# Tuning a nanobody against an isochorismatase

Target, an isochorismatase sequence from Actinomycetes: MSVKEELRTTVAGIVGADPASVADDDNLVVLGLGSLEMMRLVTKWRRAGLKVEFRDLAAAPTIAAWSERLEEARA

Starting nanobody (VHH): EVQLVESGGGLVQAGGSLRLSCAASGFTSSDYSMTWYRQAPGKEREWVAAINGNGILNYADSVKGRFTISRDNSKNTVYLQMNSLKPEDTAVYYCNVAIFDDDDNLGYYWGQGTQVTVSS

Computed backbone of the complex, before any changes:
């Protein structure tokens, strides 16, 4: 499963949406992803060794932007 | 311990109705998005409907107008009312929730499923 598909499934599960309906450029905050959930995801990823920052994710809350950062952090 | 238990499935004629229940324990279901999925033999699991922590309802196009998701917080239970059932609704129906634990790990929890069979 790709980084984008993992993110899509994760966000959809949190906000109660069909994963197939979450577009890459949809604003995840508008879809219902709150700052608390966002911080918890950042913490989870940082514990897995990924170098991601809350401010960077909050500045561009989309599947596209987040997948790019997660791919860069895994490289 | 987080548990989800589905019930209410059965055999019904096309055009009939069933109400499924998803009884939750180990967490307060109204704080989370509760989701129904279904899976027919030989097919991929399909998202059906969800009710989120704010009470917003979402449905797959294939069930809109026929299925209604609802929640009874006093019983910690989510329901799926299925009307105008069709043979293509035949599947095992699963309830699902995604919950962050105290360590910010996201866990996905599934029930055992309940079989719905719609005869023509």

The target site has two parts. One runs from helical Thr9, Thr10, Gly13, Ile14 and Val15 through a short loop to Pro19. The other is a largely basic helical face comprising Glu37, Arg40, Leu41, Thr43, Lys44 and Arg47. The binder's CDR1, CDR2 and framework meet the first part, while CDR3 spans both.

Numbering is sequential along each chain and follows no antibody scheme. All structures here are computed, so every effect on binding is a prediction, not a measurement. The parent sequence is the best design so far.

## Round 1

Q: Binder Ser33, in CDR1, hydrogen-bonds to the backbone of target Ile14 and Gly16, and the backbone of CDR3 Asp103 bonds to target Arg47. True or false: with S33A + D103N, predicted binding falls below that of the starting design.

A: False; it is predicted to bind better, and this becomes the parent sequence. Ala33 only brushes target residues 13–16, while Asn103 keeps the backbone bond. The serine's bonds seem dispensable, but the contacts do not explain the gain, and neither substitution can be credited alone.

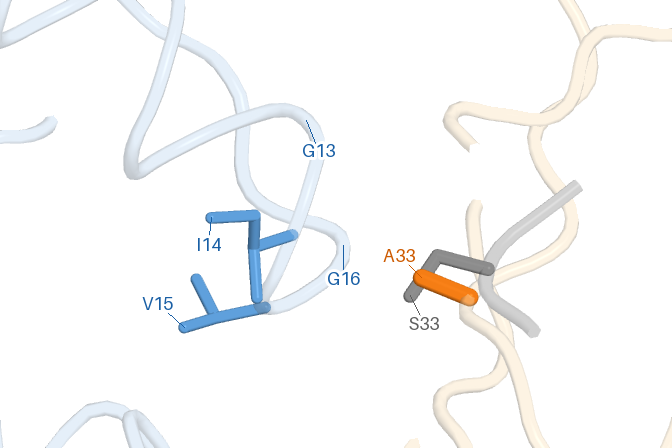
S33A near target Gly13, Ile14, Val15 and Gly16, with the old side chain gray, the new one orange and target residues blue. In every panel, a dashed line is a polar contact in that particular model; the text goes by what most predictions agree on, which may be fewer bonds.

## Round 2

Q: In CDR3, Phe100 rests against target Ile14, Arg40 and Leu41, and Leu106 against target Thr10 and Ile14. Would you expect F100W + L106N to make a better or a worse binder?

A: A far worse one, by prediction. Trp100 shifts to target Thr10, Leu41 and Lys44, Asn106 only grazes that lysine, and binder Asp101 and Asp104 lose bonds to target Arg40. A larger ring combined with a lost hydrophobic side chain probably unseats the loop.

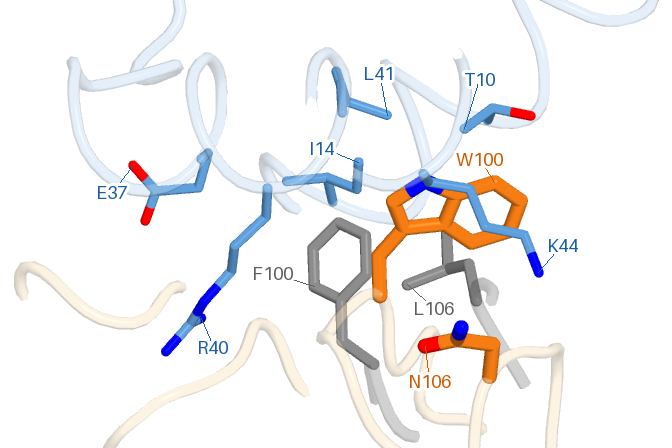
F100W + L106N with target Thr10, Ile14, Arg40, Leu41 and Lys44.

## Round 3

Q: Binder Phe100 contacts target Ile14, Arg40 and Leu41, and the backbone of binder Asp101 bonds to that arginine. Is F100V + D101W an upgrade over the parent sequence?

A: No, it is a large predicted downgrade, and no reliable bound arrangement emerges. Valine may fill too little space, or tryptophan may distort the loop, but there are no trustworthy contacts to check.

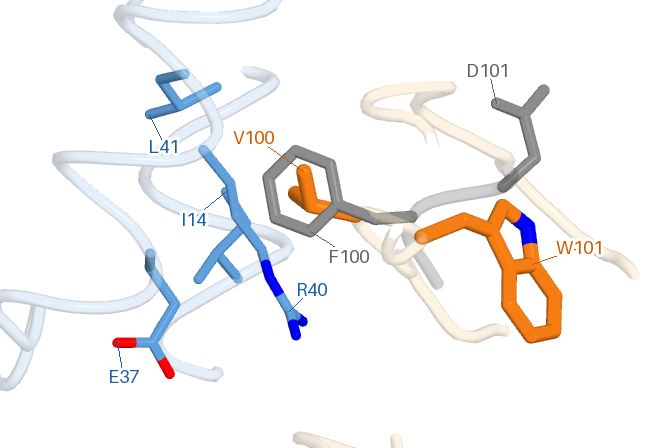
F100V + D101W with target Ile14, Glu37, Arg40 and Leu41.

## Round 4

Q: Binder Asn103 bonds through its backbone to target Arg47, and CDR3 Tyr108 skims target Thr9 and Thr10. Does N103D + Y108E leave binding unchanged?

A: No, predicted binding goes down. Asp103 keeps the bond, but Glu108 finds no lasting partner. Two more negative charges in an already acidic loop may be costly, as may losing the ring.

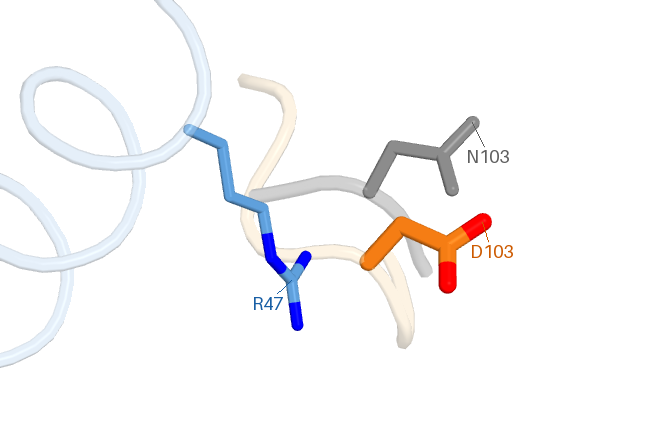
N103D beside target Arg47.

## Round 5

Q: Binder Asp102 lightly touches target Arg47, binder Asn103 bonds to it, and binder Leu106 covers target Thr10 and Ile14. True or false: with D102E + N103I + L106A, the binder is expected to fall short of the parent sequence.

A: True, it is predicted to bind less well. Ile103 leans on target Arg47, but Glu102 and Ala106 disengage, and binder Asp101 and Asp104 lose their bonds to target Arg40. Binder Tyr108 gains packing against target Thr9, apparently too little to compensate.

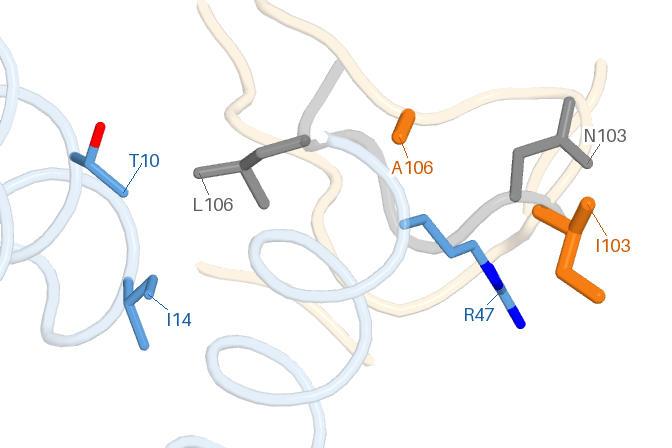
N103I + L106A with target Thr10, Ile14 and Arg47.

## Round 6

Q: Binder Asn103 bonds to target Arg47, while binder Asp104 forms salt bridges with target Arg40 and Arg47 and lies against Thr43 and Lys44. Does N103E + D104W make a better or a worse binder?

A: A worse one, as modelled. Glu103 adds a salt bridge to target Arg47, and Trp104 lies across target Arg40, Thr43 and Arg47, but binder Asp101 loses its backbone bond. The bulky indole may keep the loop from settling closely.

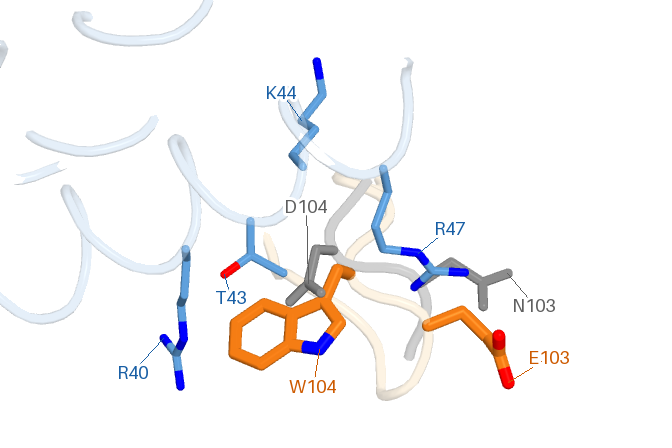
N103E + D104W with target Arg40, Thr43, Lys44 and Arg47.

## Round 7

Q: Binder Phe100 and Leu106 both contact target Ile14, and binder Asp104 pairs with target Arg40 and Arg47. Is F100Y + D104S + L106I an upgrade?

A: No, it is a predicted downgrade. Tyr100 trades target Leu41 for Glu37, Ser104 rests on target Arg40 and Thr43, and Ile106 makes only glancing contacts. Binder Asp101 again loses its bond. Poorer hydrophobic fit is plausible, though the three effects cannot be separated.

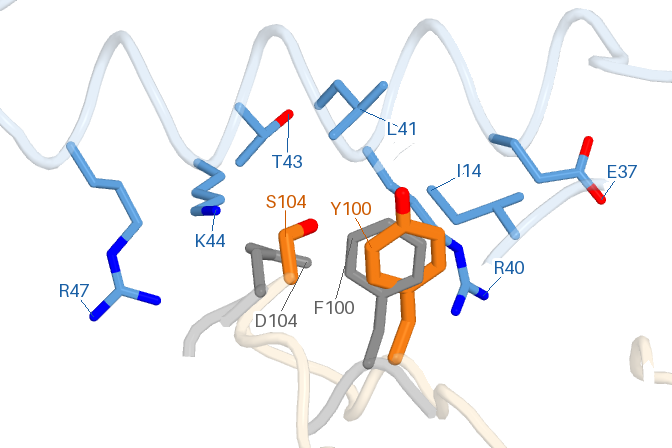
F100Y + D104S with target Ile14, Glu37, Arg40, Leu41, Thr43 and Arg47.

## Round 8

Q: Ala98, at the start of CDR3, sits against target Gly13. Does A98Y leave binding unchanged?

A: Yes, predicted binding is about the same, so the parent sequence stays. Tyr98 covers target Thr10, Gly13 and Ile14. However, binder Asn52 loses its bond to target Val15, binder Asp104 loses its bridge to target Arg47, and binder Leu106 swaps target Ile14 for Lys44. Gains and losses seem to cancel.

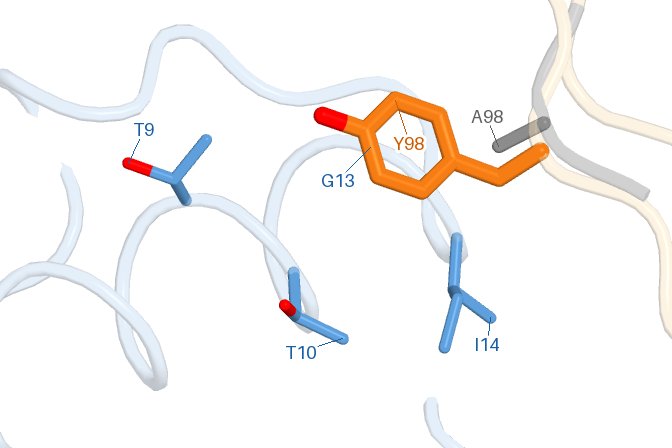
A98Y with target Thr9, Thr10, Gly13 and Ile14.

## Round 9

Q: CDR3 Asn105 just reaches target Lys44. True or false: with N105D, predicted binding drops below that of the parent sequence.

A: False; it is predicted to bind about as well, and the substitution is not kept. Asp105 forms a salt bridge with target Arg47. An exposed ion pair may only just repay the cost of shedding water.

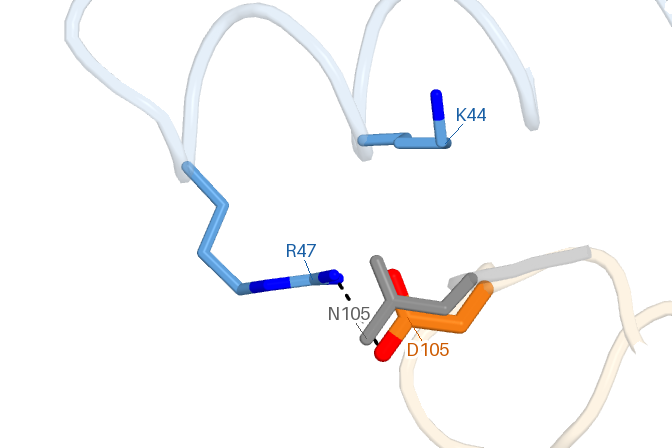
N105D with target Lys44 and Arg47.

## Round 10

Q: Binder Ala33 brushes target residues 13–16, and binder Asp104 bridges target Arg40 and Arg47. How would you judge A33M + D104N: a better or a worse binder?

A: A much worse one in the prediction, with no dependable placement on the target. Methionine may be too long to fit beside the target backbone, although asparagine at 104 could also contribute.

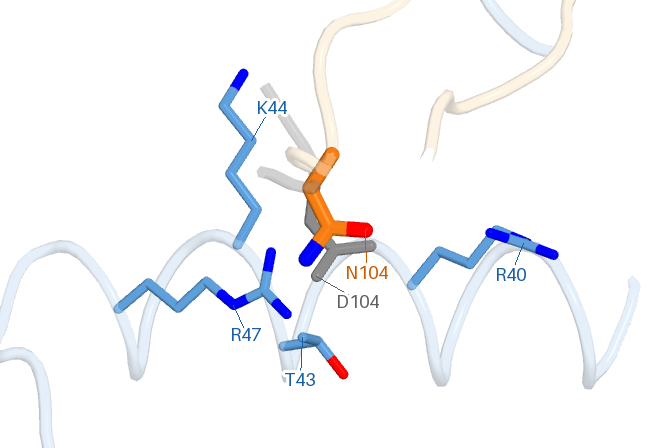
D104N with target Arg40, Thr43, Lys44 and Arg47.

## Round 11

Q: CDR2 Leu57 makes no consistent target contact, and binder Tyr108 skims target Thr9 and Thr10. Is L57P + Y108E an upgrade?

A: No, it is a computed downgrade. Neither new residue engages, and binder Asn52, Asn58 and Asp101 lose hydrogen bonds to target Val15, Gly16 and Arg40, respectively. Proline may bend CDR2 out of shape, but Y108E also featured in round 4's setback.

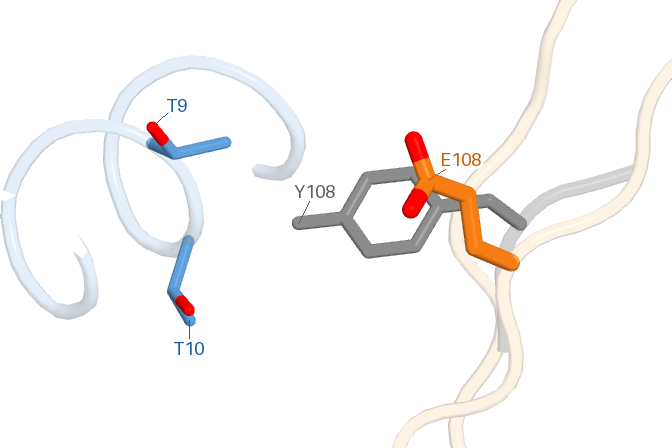
Y108E with target Thr9 and Thr10.

## Round 12

Q: CDR2 Asn52 hydrogen-bonds to the backbone of target Val15. Does N52L leave binding unchanged?

A: No, predicted binding drops sharply, and the bound arrangement becomes uncertain. Leucine is similar in size but its side chain cannot hydrogen-bond, which suggests that this spot needs a polar group facing the target backbone.

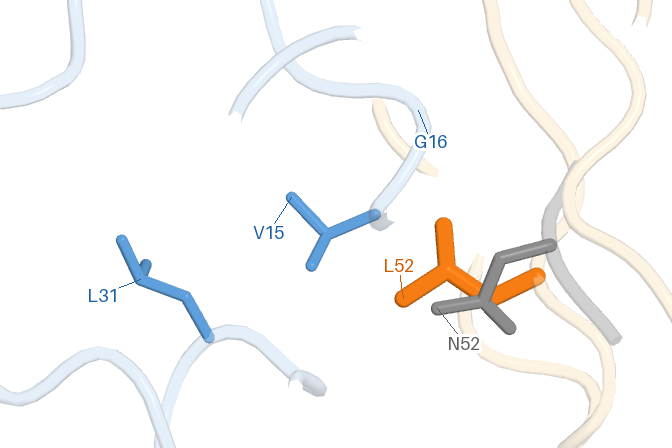
N52L with target Val15, Gly16 and Leu31.

## Round 13

Q: Binder Asp104 pairs with target Arg40 and Arg47, and binder Leu106 covers target Thr10 and Ile14. True or false: with D104E + L106H, the binder is no longer expected to match the parent sequence.

A: True, it is predicted to bind less well. Neither new residue holds a contact, binder Phe100 slides off target Leu41, and binder Asp101 and Asn103 lose their backbone bonds. Keeping the negative charge at 104 is apparently not enough to hold the loop in place.

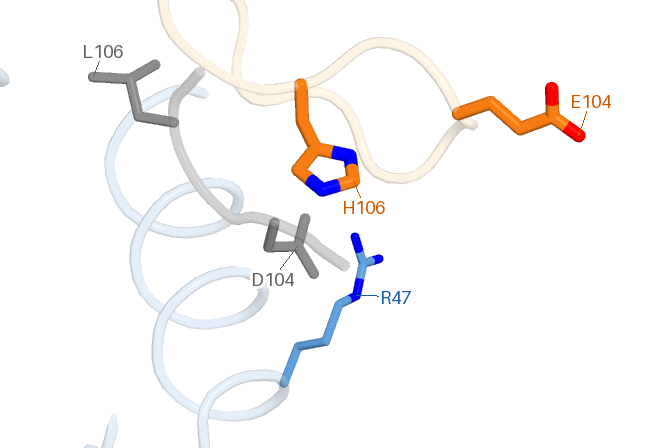
D104E + L106H near target Arg47, with the old binder laid onto the new pose.

## Round 14

Q: Binder Ala33 lightly touches target residues 13–16, and CDR2 Asn58 bonds to the backbone of target Gly16. Does A33L + N58T give a better or a worse binder?

A: A far worse one, by prediction, with no convincing docked position. Together with round 10, this suggests little room at position 33, though the shorter threonine may also fail to reach target Gly16.

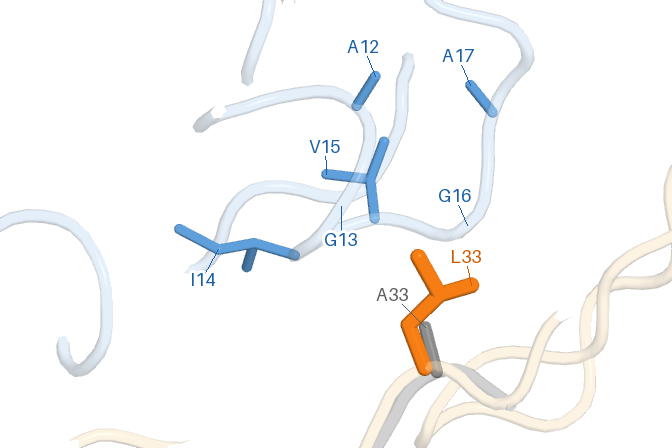
A33L near target Ala12 through Ala17, with the variant laid onto the earlier design's pose.

## Round 15

Q: Binder Asn105 has only a faint contact with target Lys44. Is N105V an upgrade?

A: No, it is a predicted downgrade. Val105 grazes target Arg47, binder Asp104 loses its bridge to that arginine, and binder Leu106 leaves target Ile14. Since aspartate is tolerated here, branched, nonpolar valine may disturb a turn that suits small polar residues.

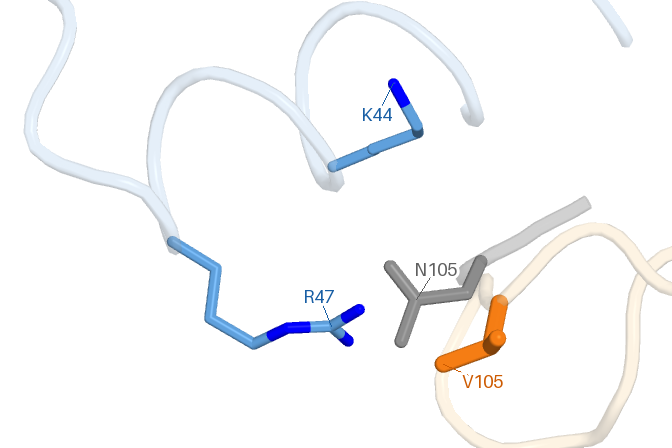
N105V with target Lys44 and Arg47.

## Round 16

Q: Binder Phe100 contacts target Ile14, Arg40 and Leu41, binder Asp104 bridges target Arg40 and Arg47, and binder Tyr108 skims target Thr9 and Thr10. Does F100I + D104S + Y108R leave binding unchanged?

A: No, predicted binding goes up, giving a new parent sequence. Ile100 keeps the ring's partners, adds target Glu37 and bonds through its backbone to target Arg40. Ser104 hydrogen-bonds with target Arg40 and Arg47, and Arg108 with target Thr10. Binder Asn52 loses its bond, and binder Leu106 moves from target Ile14 to Lys44.

Smaller side chains may let the loop settle closer, with hydrogen bonds replacing salt bridges. D104S also appears in round 7, so its value may depend on its neighbours.

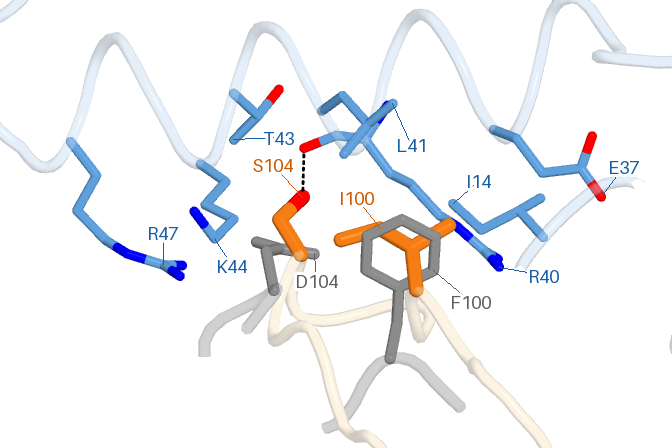
F100I + D104S with target Ile14, Glu37, Arg40, Leu41, Thr43 and Arg47.

## Round 17

Q: Binder Asp101 bonds to target Arg40 through its backbone. True or false: with D101A, predicted binding falls below that of the new parent sequence.

A: True, it is predicted to bind less well. Ala101 loses the bond and scarcely meets target Arg40. Alanine has the same backbone atoms, so the aspartate side chain probably shapes the loop or attracts the arginine.

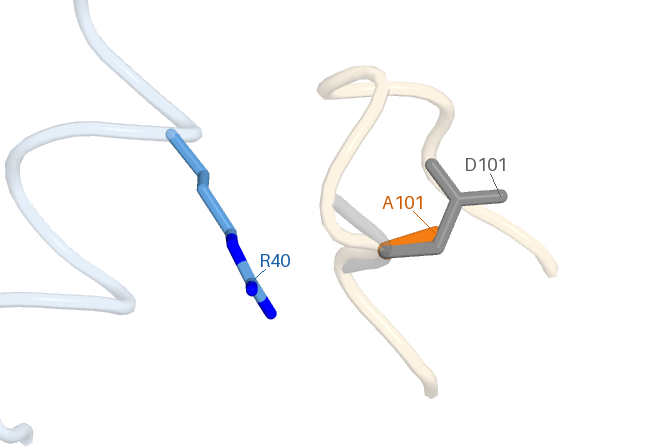
D101A beside target Arg40.

## Round 18

Q: Binder Ala98 now sits against target Gly13 and Ile14. In this setting, does A98Y make a better or a worse binder?

A: A better one, as predicted by the modelling, and it is kept. Tyr98 spreads over target Thr9, Thr10, Gly13 and Ile14, while binder Ile100 gives up target Ile14. Glycine leaves room on the helix for a ring. The contacts lost in round 8 are already absent, which may explain why the substitution now pays off.

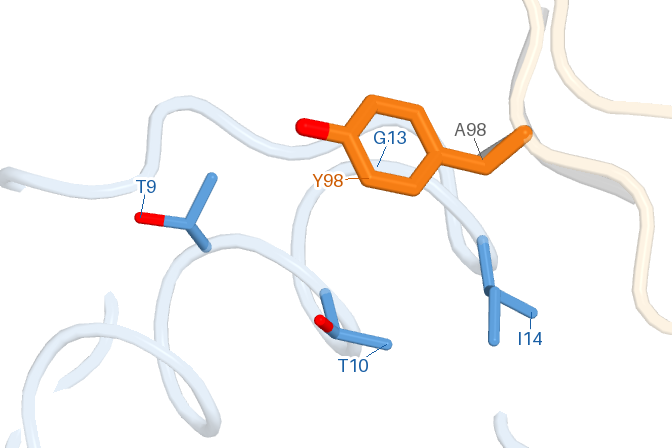
A98Y with target Thr9, Thr10, Gly13 and Ile14.

## What the predictions favor

The best design carries S33A + A98Y + F100I + D103N + D104S + Y108R. It is predicted to bind far better than the start, with a confidently modelled interface.

Final sequence: EVQLVESGGGLVQAGGSLRLSCAASGFTSSDYAMTWYRQAPGKEREWVAAINGNGILNYADSVKGRFTISRDNSKNTVYLQMNSLKPEDTAVYYCNVYIIDDNSNLGRYWGQGTQVTVSS

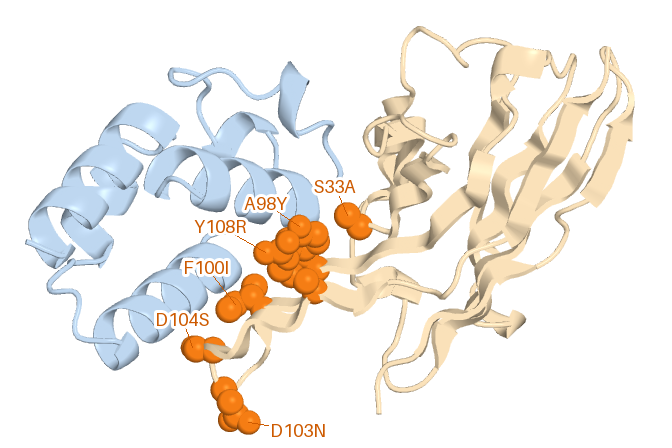
The final complex, with the target pale blue, the binder pale orange and side chains that differ from the start as orange spheres.

Around the target's short loop, the predictions favor a close fit. Binder Trp47 covers target Ala17 through Pro19, while binder Ala50 and Asn58 meet target Gly16. Nearby, they favor a small residue at binder position 33 and asparagine over leucine at 52.

Against the helices, they favor an aromatic ring at binder position 98, leucine at 106, and isoleucine at 100 together with serine at 104 and arginine at 108. Target Arg40 and Arg47 are best served by short polar or acidic binder residues at 101–105, notably Asp101, with backbone hydrogen bonds appearing more useful than extra salt bridges.

The predictions disfavor nonpolar replacements at binder positions 52, 101 and 105. Less certainly, since these come only in combinations, they also disfavor bulk at 33, larger rings at 100, long side chains at 104, replacing Leu106, proline at 57 and glutamate at 108.